How does a small protein hold on to a surface that is part exposed strand, part helix? This site on ribosomal RNA large subunit methyltransferase H, from the Patescibacteria group, mixes backbone groups that need hydrogen bonds with greasy side chains and long, charged ones.

The target sequence: MLDVTILAVGKIKEKYFAEAISEYAKRLKPYASLKFVELGSIAFKEFSREKAKNDEGKKITSYLDRNGDKYAIILDERGINFSSQKFSKYLQELNKPIVFVVGGAVGLSKEVLERADYIMTLSSFTLPHELARLVLVEQIYRAVAIASNKTYHY

The starting design, a 68-residue minibinder: GRLYYVSFYDKEDEARVYYYFSDDDDSLPQSAEAAEELLRRVEASGADSITAQIFKDVLRRRIAAARQ

Backbone model:
Amino acid sequence: MLDVTILAVGKIKEKYFAEAISEYAKRLKPYASLKFVELGSIAFKEFSREKAKNDEGKKITSYLDRNGDKYAIILDERGINFSSQKFSKYLQELNKPIVFVVGGAVGLSKEVLERADYIMTLSSFTLPHELARLVLVEQIYRAVAIASNKTYHY
Amino acid sequence: GRLYYVSFYDKEDEARVYYYFSDDDDSLPQSAEAAEELLRRVEASGADSITAQIFKDVLRRRIAAARQ
């Protein structure tokens, strides 16, 4: 059984994203222990965007340091792009508790990227952070469905 | 089982944590030690909503079953 934490900055605001995530969380229950950890976003004026990024980054790295037994996969558009089959194989082979990190609106600091055990991307397109969380949960479900030989359209 | 949603502020991780769970669900922590740690964190948060009470009861049952 997978042990997955989704560490994200900022809250889900739209109920339809929350409902969709809930459906995949339900489907994941036979295959994974799934925990969501939500760090507060830092609201700054536009001029302070870099400071907000760095301050959020310190919250992220502080969490990762307190949870150092977990394998940290950072979501960033510069990361490795998986096929669904390769992602499924990768997750099966880790044999560790996993934390996926999803940044907020200001993005991820260099400190967070340097702390990563692995950096992956969901898309070469920029995704809004709420949509990125939904896509991530769907892709984790797809990976466990592939591993269990379930038929799942790709 | 019925799907529930619980959230609480984890003082040690300085973060809001949430789960989707059912009252008959085995997807929560598999060891008695992990369930005890999670129960301690939920209790320390002061969370007392109906879903938090159900969540704590699930954890207590898991701990009791694991010690048989």

The binder's second strand pairs with a target strand, Arg16 with target Glu38 and Tyr18 with target Phe36. Each mutant is built on the best design so far, the baseline, and compared with it. Every structure and binding effect here is computed, not measured.

The first mutant swaps Tyr20 to Pro and Ser22 to Gln on that second strand. Tyr20 rests against the target's Ser22, Ala25 and Phe36, while the binder's own Ser22 hydrogen-bonds to target Lys29. This variant gains predicted affinity and becomes the baseline. Pro20 settles against target Leu34 and Phe36, its backbone bonding to Lys29, which Gln22 also touches. Binder Tyr5 now reaches target Ser22 and Phe36, so removing the bulky ring may make room for it, though neither swap is tested alone.

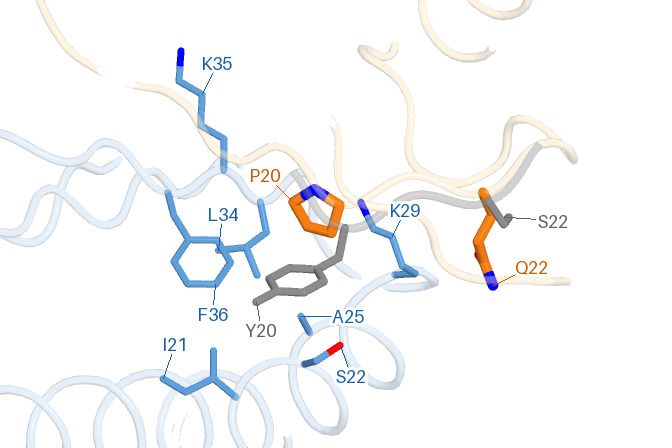
Tyr20 to Pro and Ser22 to Gln near target Lys29, Leu34 and Phe36, with old side chains gray, new ones orange and target residues blue. Throughout, dashed lines are the polar contacts of just the one model drawn; some don't hold up in repeat predictions, and the text doesn't count them.

Next come Glu14 to Gly, Gln30 to Arg and Ala52 to Gly. Glu14, on the second strand, forms a salt bridge with target Arg66; loop residue Gln30 grazes target Met1; helical Ala52 makes no lasting contact. This form is predicted to grip the target less tightly. The salt bridge disappears, and Arg30 finds no steady partner. The glycines may also loosen their strand and helix.

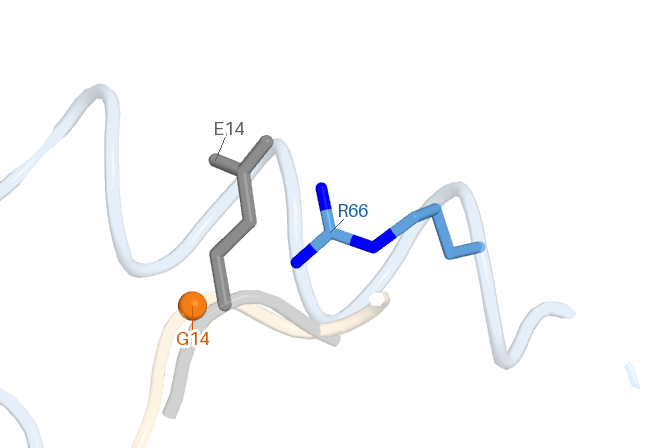
Glu14 to Gly beside target Arg66.

Arg16 to Ala and Val17 to Gly change the residue paired with target Glu38 and its neighbor, which leans on target Lys35. The computed result is a large loss of binding, with no reliable docked arrangement. Backbone pairing needs no particular side chain, but trading strand-friendly valine for flexible glycine plausibly undermines the strand itself.

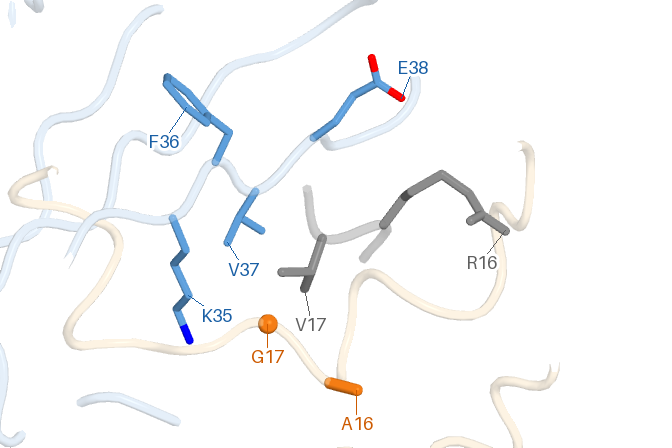
Arg16 to Ala and Val17 to Gly, overlaid on the baseline pose beside target Lys35 through Glu38.

Tyr19 to Arg replaces a second-strand ring that lies against target Lys35 and hydrogen-bonds to target Ser33. As a result, much of the predicted affinity is lost. The binder cannot be placed with confidence, perhaps because arginine would bring a positive charge next to that lysine.

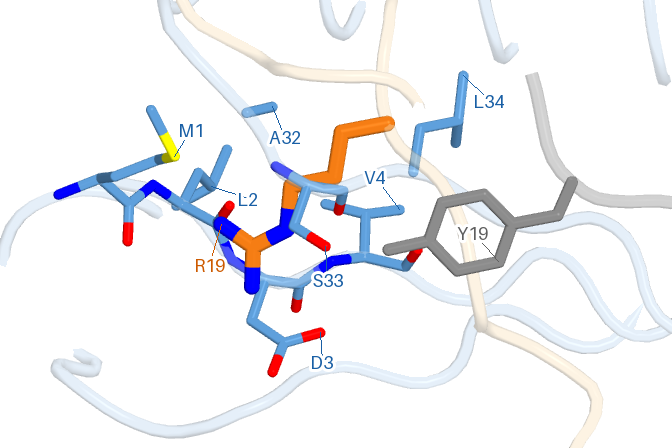
Tyr19 to Arg, overlaid on the baseline pose near target Ser33 and Leu34.

Another mutant combines Asp13 to Gln, Tyr19 to Glu and Gln22 to Trp. Loop residue Asp13 meets target Tyr63, Arg66 and Asn67; Tyr19 meets target Ser33 and Lys35; Gln22 touches target Lys29. Should these swaps be adopted, the target is expected to be held far more weakly. Gln13 keeps its partners and Glu19 gains a salt bridge to target Lys35, but binder Leu3 and Pro20 lose their links to target Lys29. Tryptophan may crowd that corner, or glutamate may suit the strand poorly.

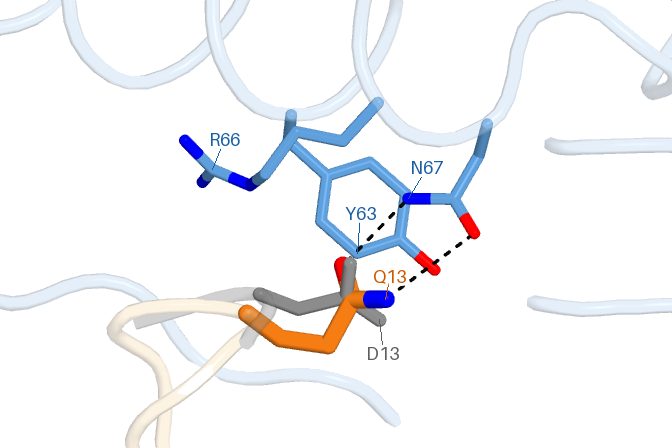
Asp13 to Gln among target Tyr63, Arg66 and Asn67.

Now take Glu12 to Arg, Tyr18 to Ile and Phe21 to Arg. The loop backbone at Glu12 bonds to target Arg66, Tyr18 pairs with target Phe36 and touches Glu38, and Phe21 brushes target Lys29. For this binder, the trio severely hinders predicted binding. No dependable complex emerges, though two added arginines could be unwelcome on a lysine-rich surface.

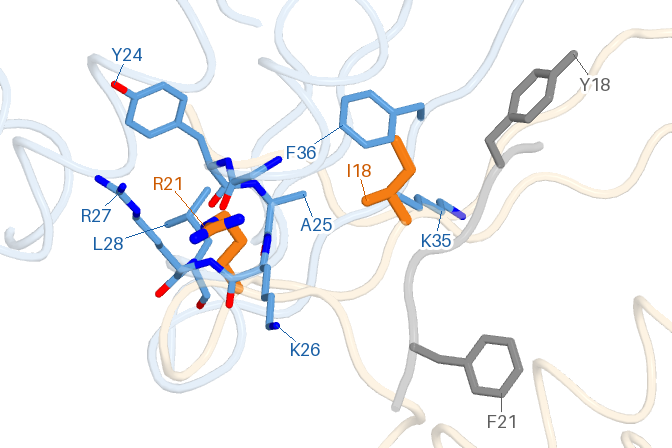
Tyr18 to Ile and Phe21 to Arg, overlaid on the baseline pose near target Ala25, Lys26, Lys35 and Phe36.

On the first strand, Leu3 to Phe alters a side chain lying against target Lys26 and Lys29. The variant gains modelled affinity and becomes the baseline. Phe3 covers target Ala25 and Lys26, and binder Pro20 now reaches Ala25 too, although Tyr5 slips off target Ser22. The broad ring probably covers this helix face better.

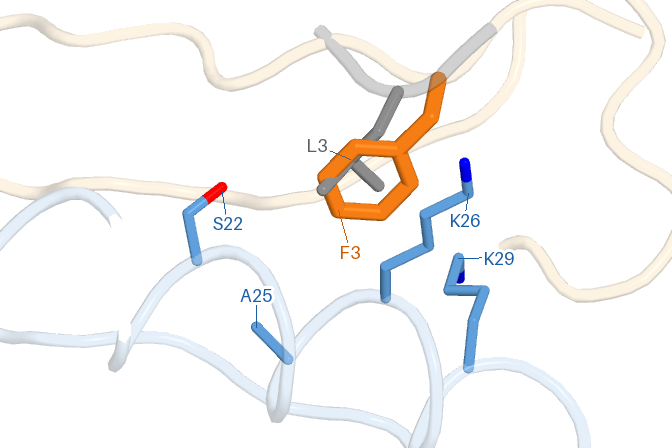
Leu3 to Phe against target Ser22, Ala25, Lys26 and Lys29.

Ala15 to Thr arrives with Asp25 to Ala. On the second strand, Ala15 only skims target Val37, Glu38 and Leu39, while loop residue Asp25 has a salt bridge to target Lys29. This form is predicted to grip far less tightly. Thr15 gains contact with target Val37, Leu39 and Tyr63, but Lys29 loses both the bridge and a hydrogen bond from binder Ser27. Those polar losses may dominate, or threonine may fit too snugly.

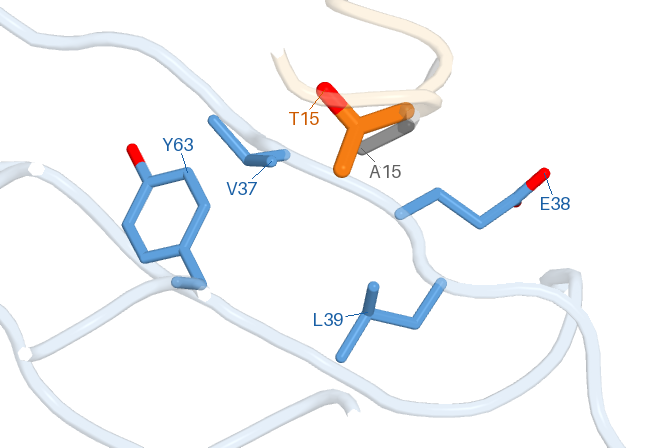
Ala15 to Thr beside target Val37, Leu39 and Tyr63.

The next mutant carries Phe8 to Tyr, Tyr18 to His and Tyr19 to Ile. First-strand Phe8 has no stable target contact, Tyr18 engages target Phe36 and Glu38, and Tyr19 lies on target Lys35. The computed result is a gain in binding, and all three swaps join the baseline. Tyr8 stays off the interface, His18 preserves the pairing with Phe36 and a hydrogen bond to Glu38, and Ile19 still meets Lys35. Binder Tyr5 regains target Ser22, while Asp13 lets go of target Arg66. The contacts offer no clear explanation, though isoleucine's preference for strands may contribute.

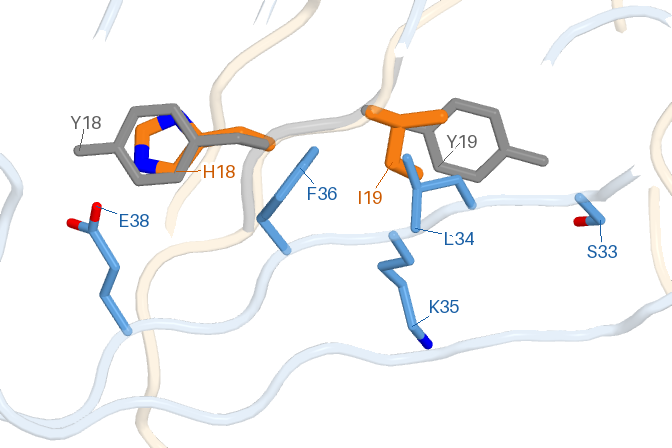
Tyr18 to His and Tyr19 to Ile across from target Lys35, Phe36 and Glu38.

Pro20 to Ala changes the residue nestled among target Ala25, Leu34 and Phe36. As a result, predicted affinity is lost. Ala20 makes a backbone hydrogen bond to target Lys29 but gives up proline's nonpolar contacts, suggesting that a methyl group is too small here.

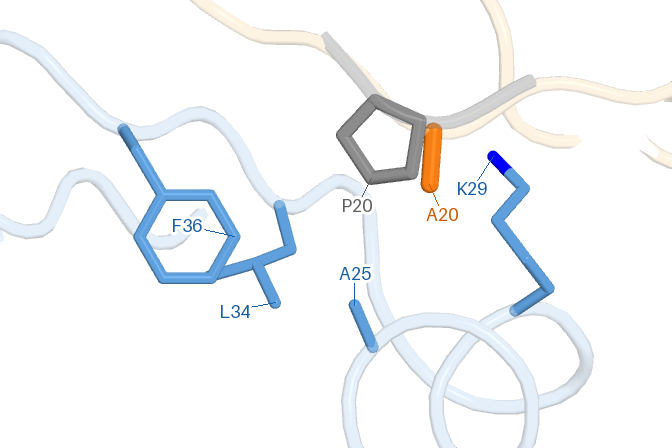
Pro20 to Ala near target Ala25, Lys29, Leu34 and Phe36.

In the loops, Asp13 to Leu accompanies Ser27 to Arg. Asp13 touches target Tyr63 and hydrogen-bonds to Asn67, while Ser27 hardly reaches target Met1 and Lys29. With these swaps adopted, the target is expected to be held much more weakly. Leu13 loses the hydrogen bond. Arg27 adds contacts with target Met1, Lys29 and Pro30, but brings its charge close to that lysine's. Either drawback could outweigh the additions.

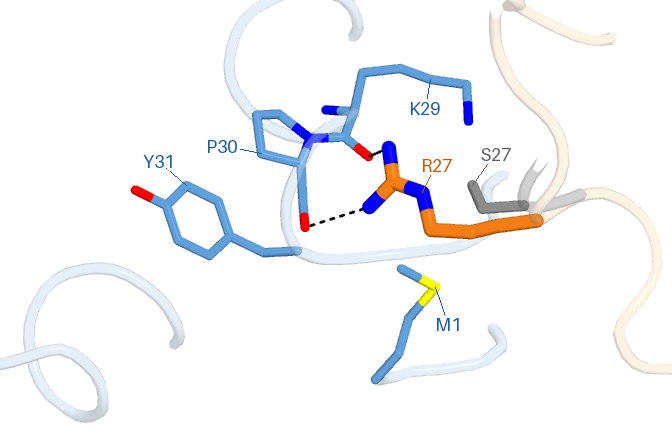
Ser27 to Arg near target Met1, Lys29 and Pro30.

Val17 to Trp changes a second-strand residue resting on target Lys35. For this binder, the swap greatly hinders modelled binding. Trp17 keeps that contact and adds target Val37, so the contacts do not explain the loss. Valine's compact, branched shape may support the strand better than either tryptophan or glycine.

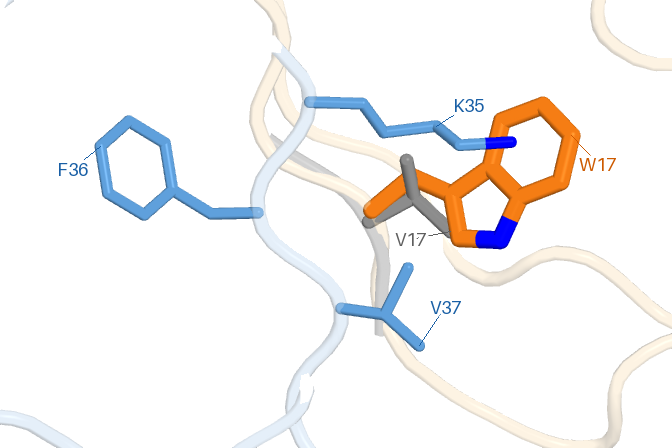
Val17 to Trp beside target Lys35, Phe36 and Val37.

Tyr5 to Thr comes with Asp13 to Trp. Tyr5 reaches from the first strand to target Ser22 and Phe36, and Asp13 meets target Tyr63 and Asn67. The variant loses predicted affinity. Thr5 no longer holds the target, while Trp13 spreads over target Tyr63, Arg66 and Asn67 without aspartate's hydrogen bond. Both changes may cost something.

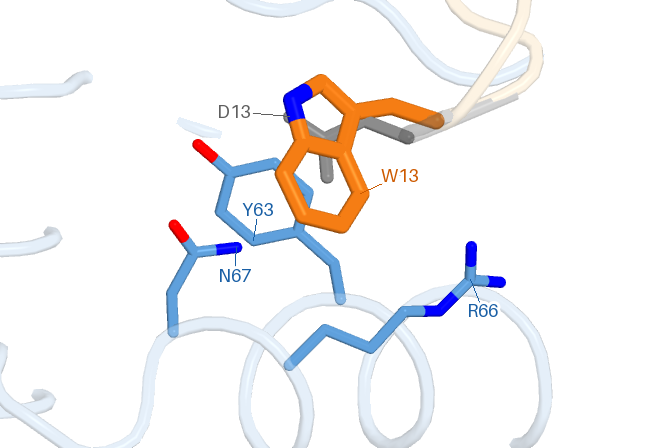
Asp13 to Trp among target Tyr63, Arg66 and Asn67.

Pro20 to Ile revisits the contact with target Ala25, Leu34 and Phe36. This form is predicted to grip about as tightly, and the baseline keeps proline. Ile20 touches target Ser22 and bonds through its backbone to target Lys29, while binder Phe3 and Tyr5 lose contacts. Its larger nonpolar surface may compensate in a way alanine's cannot.

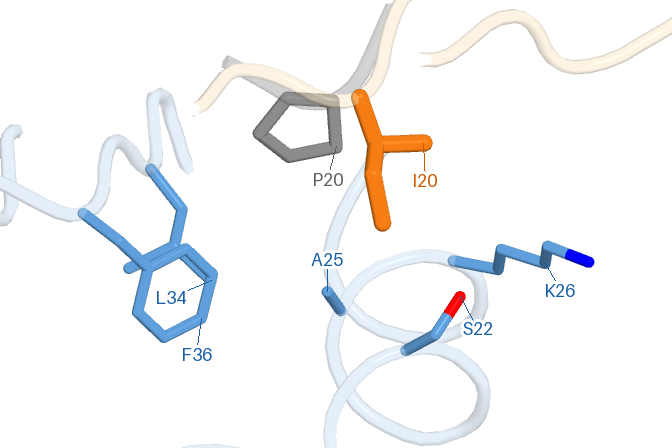
Pro20 to Ile near target Ser22, Ala25, Leu34 and Phe36.

Phe3 to Ser and Pro20 to Tyr involve residues that share target Ala25, with Phe3 also on target Lys26 and Pro20 on target Leu34 and Phe36. The computed result is a large drop in binding. Ser3 scarcely reaches the helix, Tyr20 takes over target Ser22 and Phe36 from binder Tyr5, and the binder shifts. Lost helix coverage and competition between the tyrosines are both plausible causes.

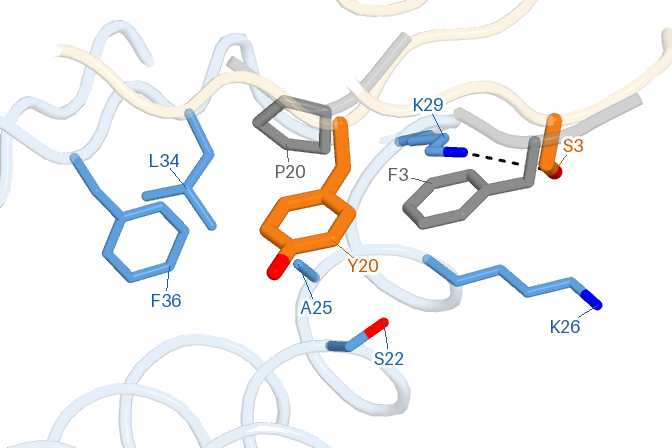
Phe3 to Ser and Pro20 to Tyr near target Ser22, Ala25, Lys26 and Phe36.

His18 to Trp is paired with Leu28 to Ser. His18 engages target Phe36 and Glu38, while loop residue Leu28 has no steady target partner. As a result of these swaps, predicted affinity is lost. Trp18 retains histidine's interactions and Ser28 grazes target Met1. Elsewhere, Phe3 leaves target Ala25, and Asp13 trades target Asn67 for Arg66, hinting that one swap or both unsettle the wider fit.

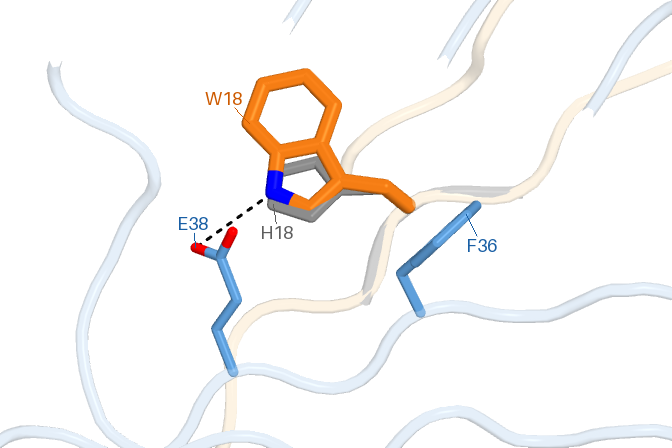
His18 to Trp beside target Phe36 and Glu38.

The best design carries Leu3 to Phe, Phe8 to Tyr, Tyr18 to His, Tyr19 to Ile, Tyr20 to Pro and Ser22 to Gln. It is predicted to bind far better than the start, with a confidently modelled interface.

Its sequence: GRFYYVSYYDKEDEARVHIPFQDDDDSLPQSAEAAEELLRRVEASGADSITAQIFKDVLRRRIAAARQ

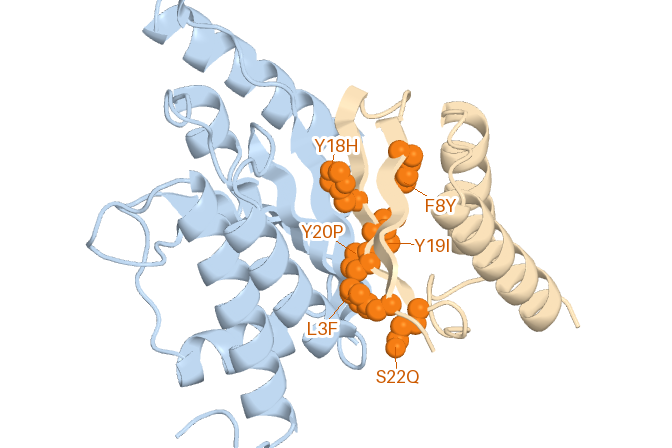
The final complex, with the target pale blue, the binder pale orange and side chains that differ from the start as orange spheres.

What does this target want? The predictions favor a well-formed strand whose positions 16 and 18 pair with target Glu38 and Phe36. Histidine serves at 18, with branched, nonpolar Val17 and Ile19 against target Lys35. Where the target's helix meets its strand, around Ala25 and Phe36, they favor aromatic rings at binder positions 3 and 5 and a medium-sized nonpolar residue, proline or isoleucine, at 20. At the edges, they favor keeping Asp13, Glu14 and Asp25 as polar partners for target Asn67, Arg66 and Lys29, although that evidence comes from combined swaps.

The predictions argue against glycine in the pairing strand, tryptophan at 17, charge at 19, alanine or tyrosine at 20, and new arginines near the target's lysines. Extra contact alone is a poor guide, since several mutants touch new target residues and are still predicted to bind worse.